# Side-chain replacements in a glyoxalase minibinder

The target is a glyoxalase from Methylococcaceae: MTNSVQPIPQDHPRMSAYLTLRGADKALAFYRQIFNAEETLRLGMPDGSIGHAEFKIGDSVFMLSEENPNWKNLSPETLGGSPVSFYLYVEDVDATFAEAIAAGAKAKMPVMDQFWGDRSGQFIDPFGHHWHIASHIEEVDPASLHERMLQAMSQRPAC

The starting minibinder, our first parent: MKINFSELKRKDPEKYQRALRIARAYYQGVLANGDEAAQEASKLLPPGEPVPKTQEELQAALLRL

Here is the predicted structure of the unmutated complex.
């Protein structure tokens, strides 16, 4: 049997994020520049716009398309926000974050050391999608995480 | 306006690092409202260059380095 189709393909992740946005061509360029993303698929419309595209950051697969209100595919810009944030590990969080800001992303939280062992920050990309960017800097015993969280919270100024 | 960070890093690594420091000072000033971050950005920019207050101004300032 040479034509058996697996319902869960072995060469794809179980889950991939599908991004809707305005300016899909510019978004692919941004993700390539900032995340070193590899474009793996691009299906153009007759007018030259992107109907569907896919890219990888390492082994993580993302899909994206241009906003299309006729099919109710709405961007964060149209909706006024996004409830989802992506958590992405990178080699040098400080450099990647600074490059993203310089390329038009909007800082949400600065890069700092977190109690769970990551150095991380948060930005909103120019297309309205939210990202946590992190570099892992410390191995933390899972049994200690709750205490570390409480200590981190207690160091904030009281209001 | 587009900055090619890979090309800048390859061609002029000192300018690349300066650009990152300016961007870092910028976002720290935006998030913390810190006068110290604005002073740091001012020291890194060419003389007479205004401290950027928006992403568009930041991009323009980095292109002029």
């Amino acid at each position: 049997m040479t034509n058996s189709v697996q319902p869960i393909p072995q060469d794809h992740p179980r889950m991939s994020a599908y991004l809707t946005l305005r300016g899909a061509d510019k978004a692919l360029a941004f993700y390539r520049q900032i995340f070193n993303a590899e474009e793996t698929l691009r299906l153009g419309m007759p007018d030259g716009s992107i109907g569907h595209a896919e890219f990888k950051i390492g082994d993580s697969v993302f899909m994206l398309s241009e906003e299309n209100p006729n099919w109710k595919n709405l961007s964060p810009e149209t909706l006024g926000g996004s409830p989802v944030s992506f958590y992405l590990y990178v080699e040098d969080v400080d450099a990647t974050f600074a490059e993203a800001i310089a390329a038009g992303a909007k800082a949400k939280m600065p890069v700092m050391d977190q109690f769970w062992g990551d150095r991380s920050g948060q930005f909103i990309d120019p297309f309205g999608h939210h990202w946590h960017i992190a570099s892992h800097i410390e191995e933390v015993d899972p049994a200690s995480l709750h205490e570390r969280m409480l200590q981190a919270m207690s160091q904030r100024p009281a209001c | 306006m587009k900055i090619n960070f890979s090309e800048l890093k390859r061609k002029d690594p000192e300018k690349y690092q300066r650009a990152l420091r300016i961007a870092r000072a910028y976002y720290q000033g935006v998030l913390a409202n810190g006068d110290e971050a604005a002073q740091e950005a001012s020291k890194l920019l060419p003389p007479g260059e205004p401290v950027p207050k928006t992403q568009e101004e930041l991009q323009a300032a980095l292109l002029r380095l």

All structures and binding effects described here are predicted by computation rather than measured at the bench.

## A23V

A23V gives a variant predicted to associate with the target far more readily than the parent. Alanine, on binder helix 2, rests against target A98; valine also reaches I101, probably filling spare hydrophobic space. Binder I3 and Q55 lose their hydrogen bonds to the target, but this variant becomes the parent.

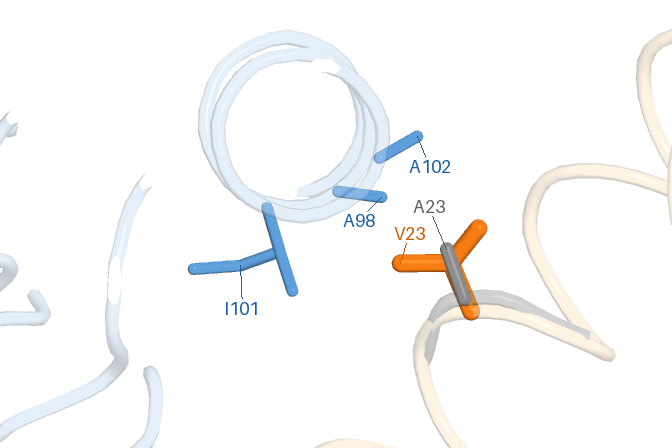
A23V beside target A98, I101 and A102, with the old side chain gray, the new one orange and target residues blue. Dashes in these pictures mark polar contacts in a single prediction; a bond that most other predictions lack is treated as absent in the text.

## K2R, Y27I and Q59E

The computed outcome of K2R, Y27I and Q59E is a large loss of binding. The parent's Y27 lies across target F97, I101, A107 and P110, while its K2 meets target A103 and its Q59 hydrogen-bonds to the A102 backbone. Losing the broad ring may matter, but the variant cannot be placed reliably and no replacement is isolated.

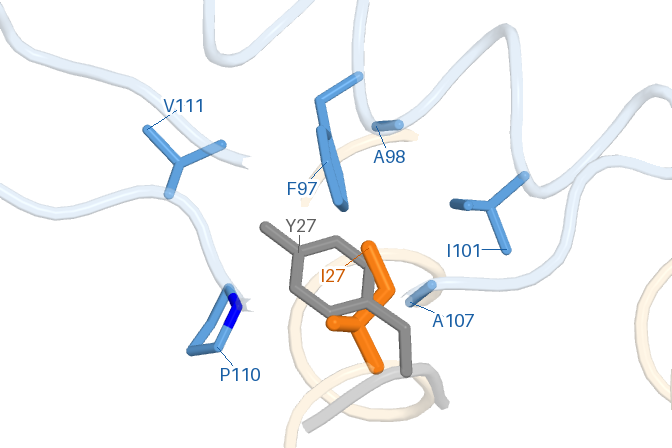
Y27I near target F97, I101, A107 and P110.

## R24I

There is reason to expect that R24I makes binding much weaker. Arginine, on helix 2, only grazes target D94 and A95, and isoleucine only brushes A98. Such marginal contacts do not explain so large a loss.

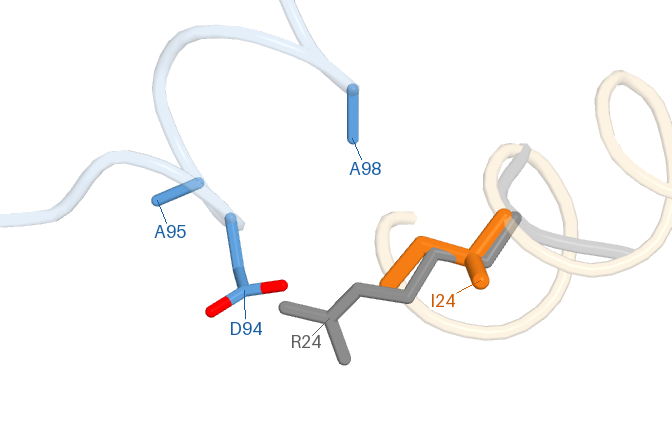
R24I with target D94, A95 and A98.

## L20I and R24I

The variant combining L20I and R24I is predicted to lose affinity. Binder I20 adds target D94 to leucine's contacts with A95 and A98, and binder I24 now settles against D94, F97 and V111. However, binder V23 and Y26 let go of target I101, and binder Y27 leaves P110, which may outweigh the new packing.

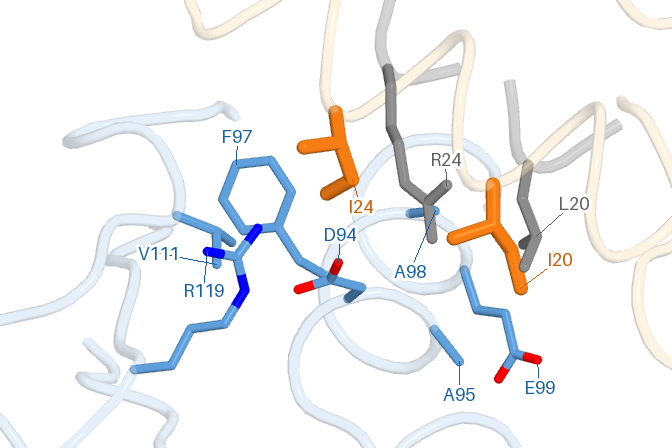
L20I and R24I among target D94, A95, F97, A98 and V111.

## L20I and L44E

Against the parent, L20I with L44E is modelled as stronger. The isoleucine touches target A95 and A98 just as leucine does, and binder loop position 44 makes no lasting target contact either way. The contacts do not tell us which replacement helps; both pass into the new parent.

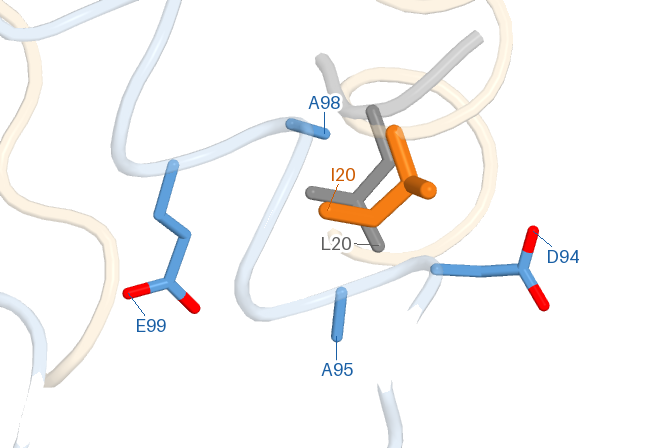
L20I beside target D94, A95, A98 and E99.

## R24I alongside I20 and E44

With R24I, this parent is expected to associate less readily. Here arginine forms a salt bridge with target D94, although it also sits near the like charge of target R119. Isoleucine exchanges that for packing against D94, F97 and V111, and the binder again sheds contacts at I101 and P110. The trade apparently does not pay, and the parent stands.

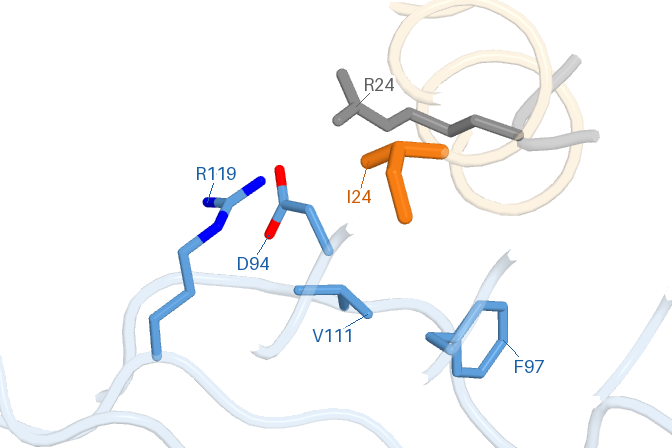
R24I with target D94, F97, V111 and R119.

## Y16W, I20L and Q59W

For Y16W, I20L and Q59W, the predicted outcome is a large loss of binding. In the parent, Y16 hydrogen-bonds to target E99, I20 covers target A95 and A98, and Q59 bonds to the target backbone at A102. Bulky tryptophans might disrupt those hydrogen bonds, but there is no trustworthy model of the complex to check.

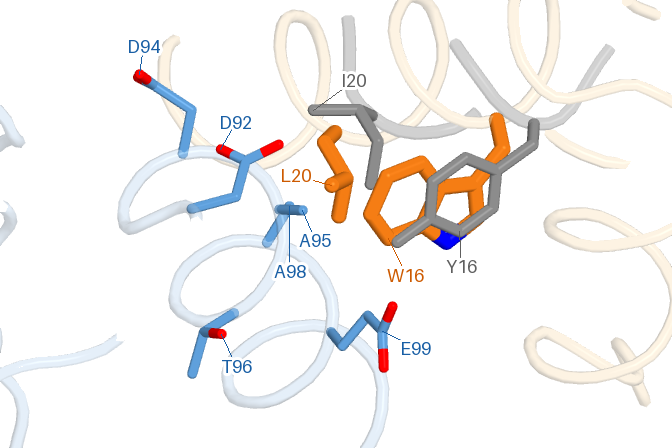
I20L and Y16W near target A95, A98 and E99, with the variant laid onto the parent's pose.

## R24I, P47F and E56D

We can expect R24I, P47F and E56D together to strengthen binding. Binder I24 again trades the salt bridge for packing against target D94, F97 and V111. The binder also shifts, bringing its M1 onto target I101 and A102, which may compensate for its V23 and Y26 leaving I101.

Since R24I alone sets this same parent back, the difference lies with P47F, E56D or both. Neither loop position 47 nor helix 4 position 56 holds a target contact before or after, so the effect is presumably indirect. This variant becomes the parent.

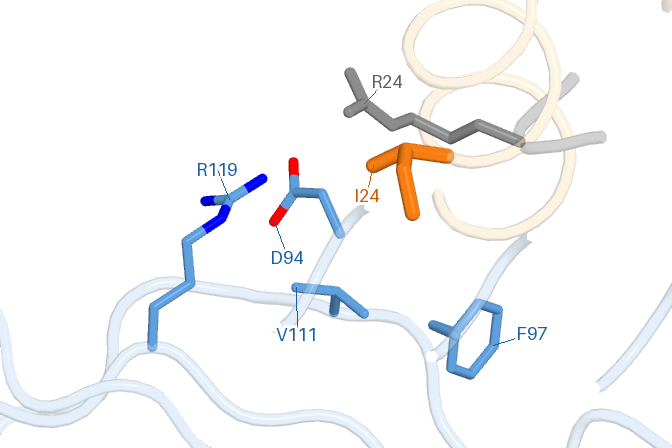
R24I amid target D94, F97, V111 and R119.

## I20L

The I20L variant is predicted to lose a great deal of affinity. Isoleucine contacts target D94 and A95, whereas leucine keeps only A95; the binder moves, and its R21 stops packing against D94. The side chains are isomers, so shape is the likely cause: branching close to the backbone seems to suit this parent.

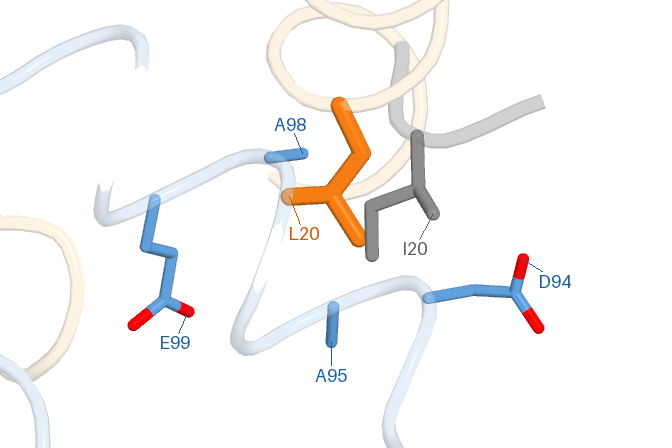
I20L beside target D94, A95, A98 and E99.

## Q28R

Compared with the parent, Q28R is computed to bind more weakly. Glutamine, on helix 2, lies against target P110 and M112 and hydrogen-bonds to the V111 backbone. In a shifted pose, arginine gives this up and sits near target R119, where the positive charges probably repel.

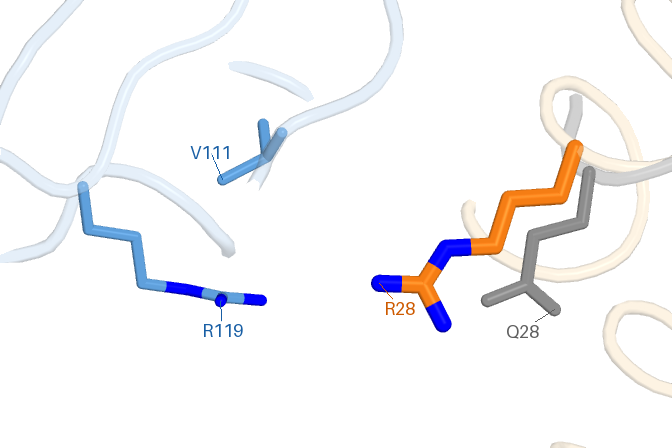
Q28R near target V111 and R119, with the parent laid onto the new pose.

## Y16M, I24Y and L31V

The variant carrying Y16M, I24Y and L31V is predicted to associate far less readily. Methionine lacks the hydroxyl that bonds to target E99, tyrosine adds bulk by target F97 and V111, and valine shortens the reach toward A107, M109 and P110. Any of these could hurt, and no dependable binding geometry emerges to separate them.

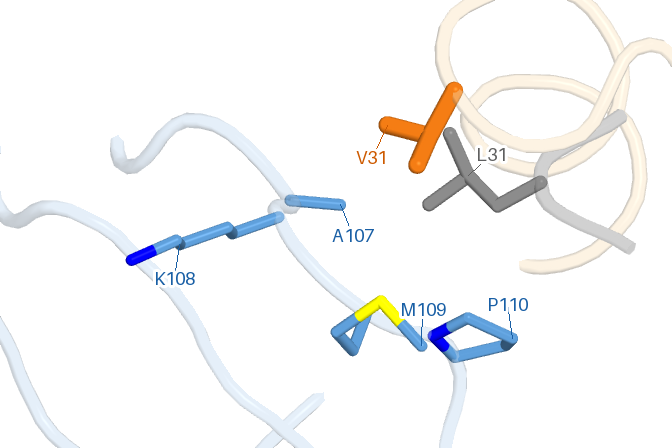
L31V with target A107, K108, M109 and P110.

## I24V

The modelled outcome of I24V is a large loss of binding. Valine is only a carbon smaller, yet it sustains none of isoleucine's contacts with target D94, F97 and V111. The binder shifts and its M1 leaves target I101 and A102, suggesting that isoleucine's reach helps hold the parent's pose.

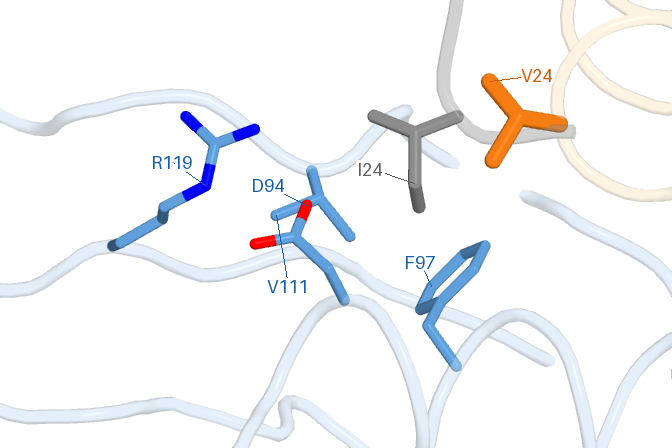
I24V beside target D94, F97, V111 and R119.

## I24Q, L31F and E36F

There is reason to expect much weaker binding from I24Q, L31F and E36F. Binder Q24 merely skims target D94, abandoning F97 and V111. Binder F31 keeps leucine's partners and adds target K108, while F36, on binder helix 3, loses glutamate's faint contact with target Q155 and R156. The pose moves much as with I24V, making position 24 a suspect, though it is not isolated.

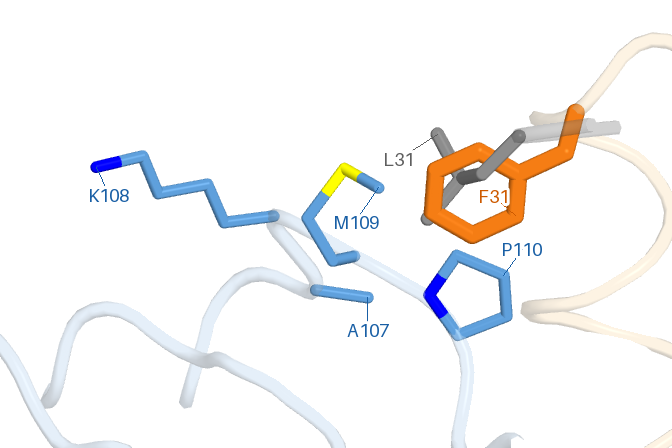
L31F with target A107, K108, M109 and P110.

## I24Q and L31R

The variant with I24Q and L31R is expected to lose affinity sharply. Glutamine finds no stable partner in place of isoleucine's, and arginine trades leucine's packing for a glancing approach to target K108 and P110. The displaced binder gains a salt bridge from its K9 to target D92 but loses the bond from its Y16 to E99. Polar side chains seem poorly suited to these largely nonpolar sites.

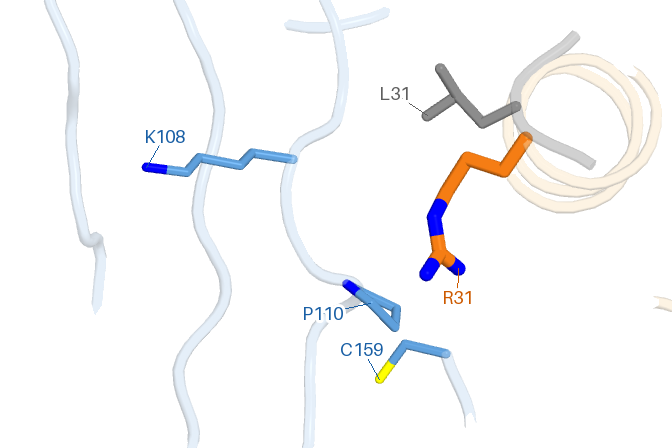
L31R near target K108, P110 and C159, with the parent laid onto the new pose.

## Y16A, R21E and Y27R

Set against the parent, Y16A with R21E and Y27R is predicted to be far weaker. Alanine cannot hydrogen-bond to target E99, glutamate reverses the charge that pairs with target D94, and arginine replaces the ring covering F97, I101 and A107. Each is a plausible cost, but the variant's placement is too uncertain to say more.

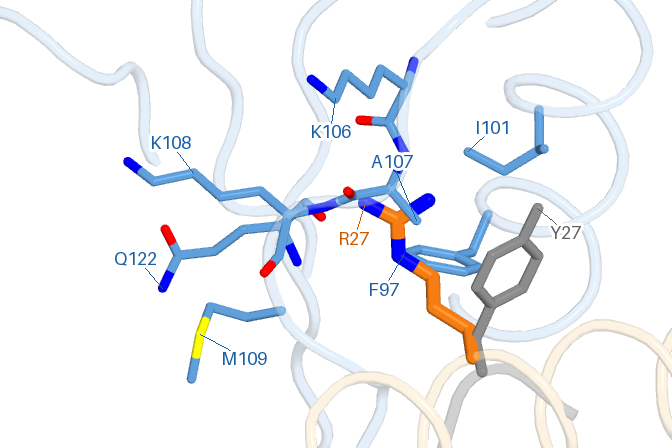
Y27R near target F97, I101 and A107, with the variant laid onto the parent's pose.

## V23L

With V23L, the binder is computed to associate far less readily. Valine sits against target A98, whereas the leucine variant finds no convincing bound arrangement. Given the earlier advantage of valine over alanine, I suspect there is room for a compact branched side chain but not a longer one.

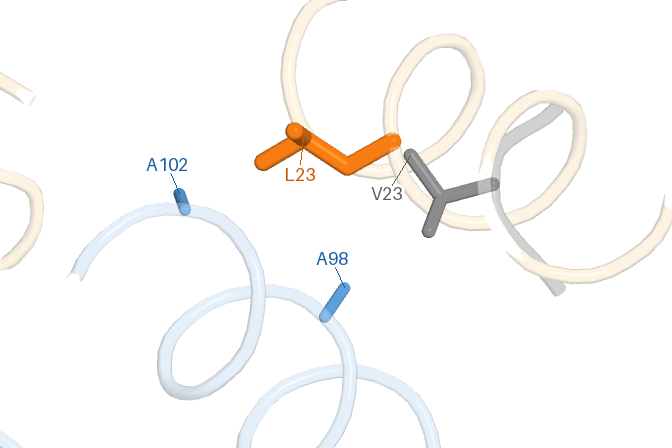
V23L beside target A98 and A102.

## A38Y

The predicted outcome of A38Y is a large loss of binding. Alanine, on helix 3, nestles against target M112. Tyrosine keeps no persistent contact, and the binder shifts, taking its M1 off target I101 and A102. The ring is probably too large for the space alanine occupies.

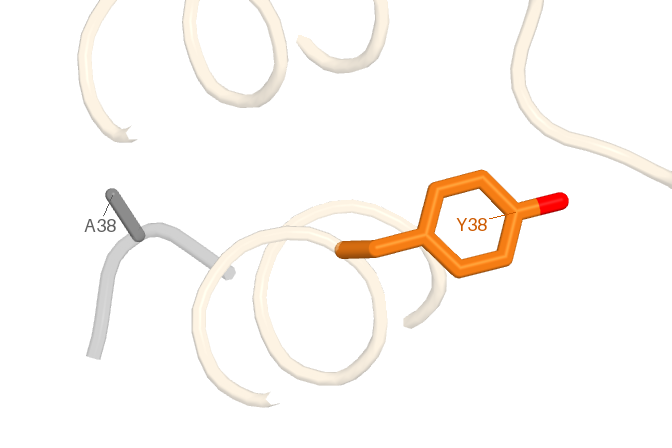
A38Y with the parent laid onto the new pose and no target residue close enough to draw.

## M1W, R21N and Y27I

We can expect M1W, R21N and Y27I to weaken binding greatly. The binder adopts a different pose, its W1 leaving target I101 to lie against Q33, A102 and A103. Neutral asparagine loses the salt bridge to target D94, while binder I27 retains tyrosine's partners, F97, I101 and A107. The lost charge pair may contribute, but the replacements cannot be separated.

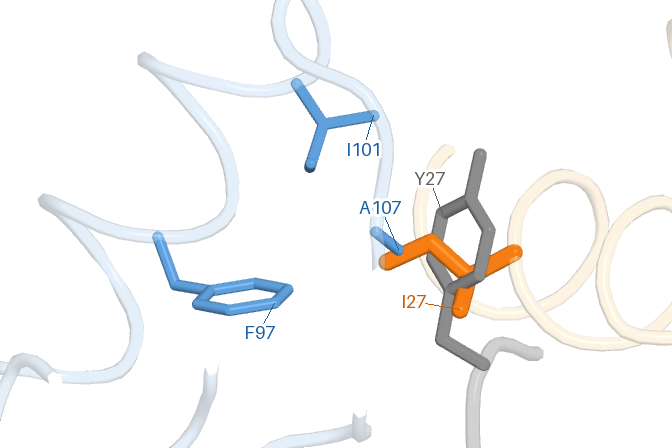
Y27I with target F97, I101 and A107.

## The resulting design

The overall best design carries L20I, A23V, R24I, L44E, P47F and E56D, and is predicted to bind far better than the start, with a confidently modelled interface.

Its sequence is: MKINFSELKRKDPEKYQRAIRIVIAYYQGVLANGDEAAQEASKELPFGEPVPKTQDELQAALLRL

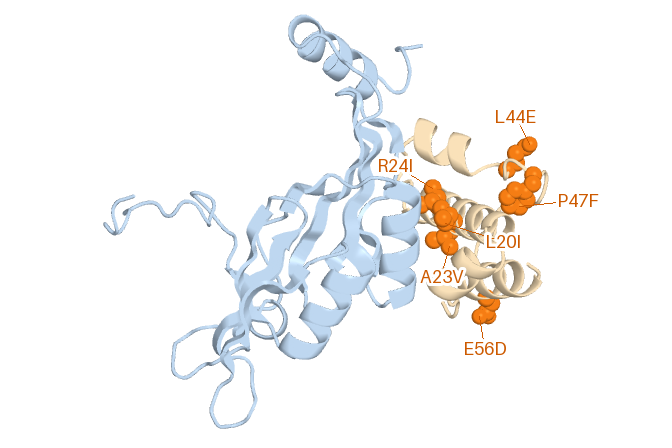
The whole final complex, with the target pale blue, the binder pale orange and side chains that differ from the start as orange spheres.

## What this target wants from a binder

The predictions favor a largely hydrophobic face on binder helix 2, laid across the target's helix from D94 to A102 and the stretch from A107 to M112. Shape matters: binder I20 against target D94 and A95, binder V23 against A98, and binder I24 against D94, F97 and V111 each outperform a close chemical relative. Isoleucine at 24, however, comes out ahead of the arginine parent only in company with P47F and E56D.

Binder Y27 and L31 extend that face over target I101, A107 and M109, while binder M1 and F5 cover A102 and a small A38 meets target M112. The favored polar links join binder Y16 to target E99, binder R21 to target D94, and binder Q28 to the target's V111 backbone. Evidence for binder positions 1, 16, 21, 27 and 31 comes only from combined replacements, and F5 is untested.

The predictions argue against extra bulk at binder positions 23 and 38, shortening I24, and a positive charge at 28 near target R119. More tentatively, they discourage glutamine at 24 and arginine at 27 or 31. They also reward attention to positions outside the interface, which can decide whether a contact replacement pays off.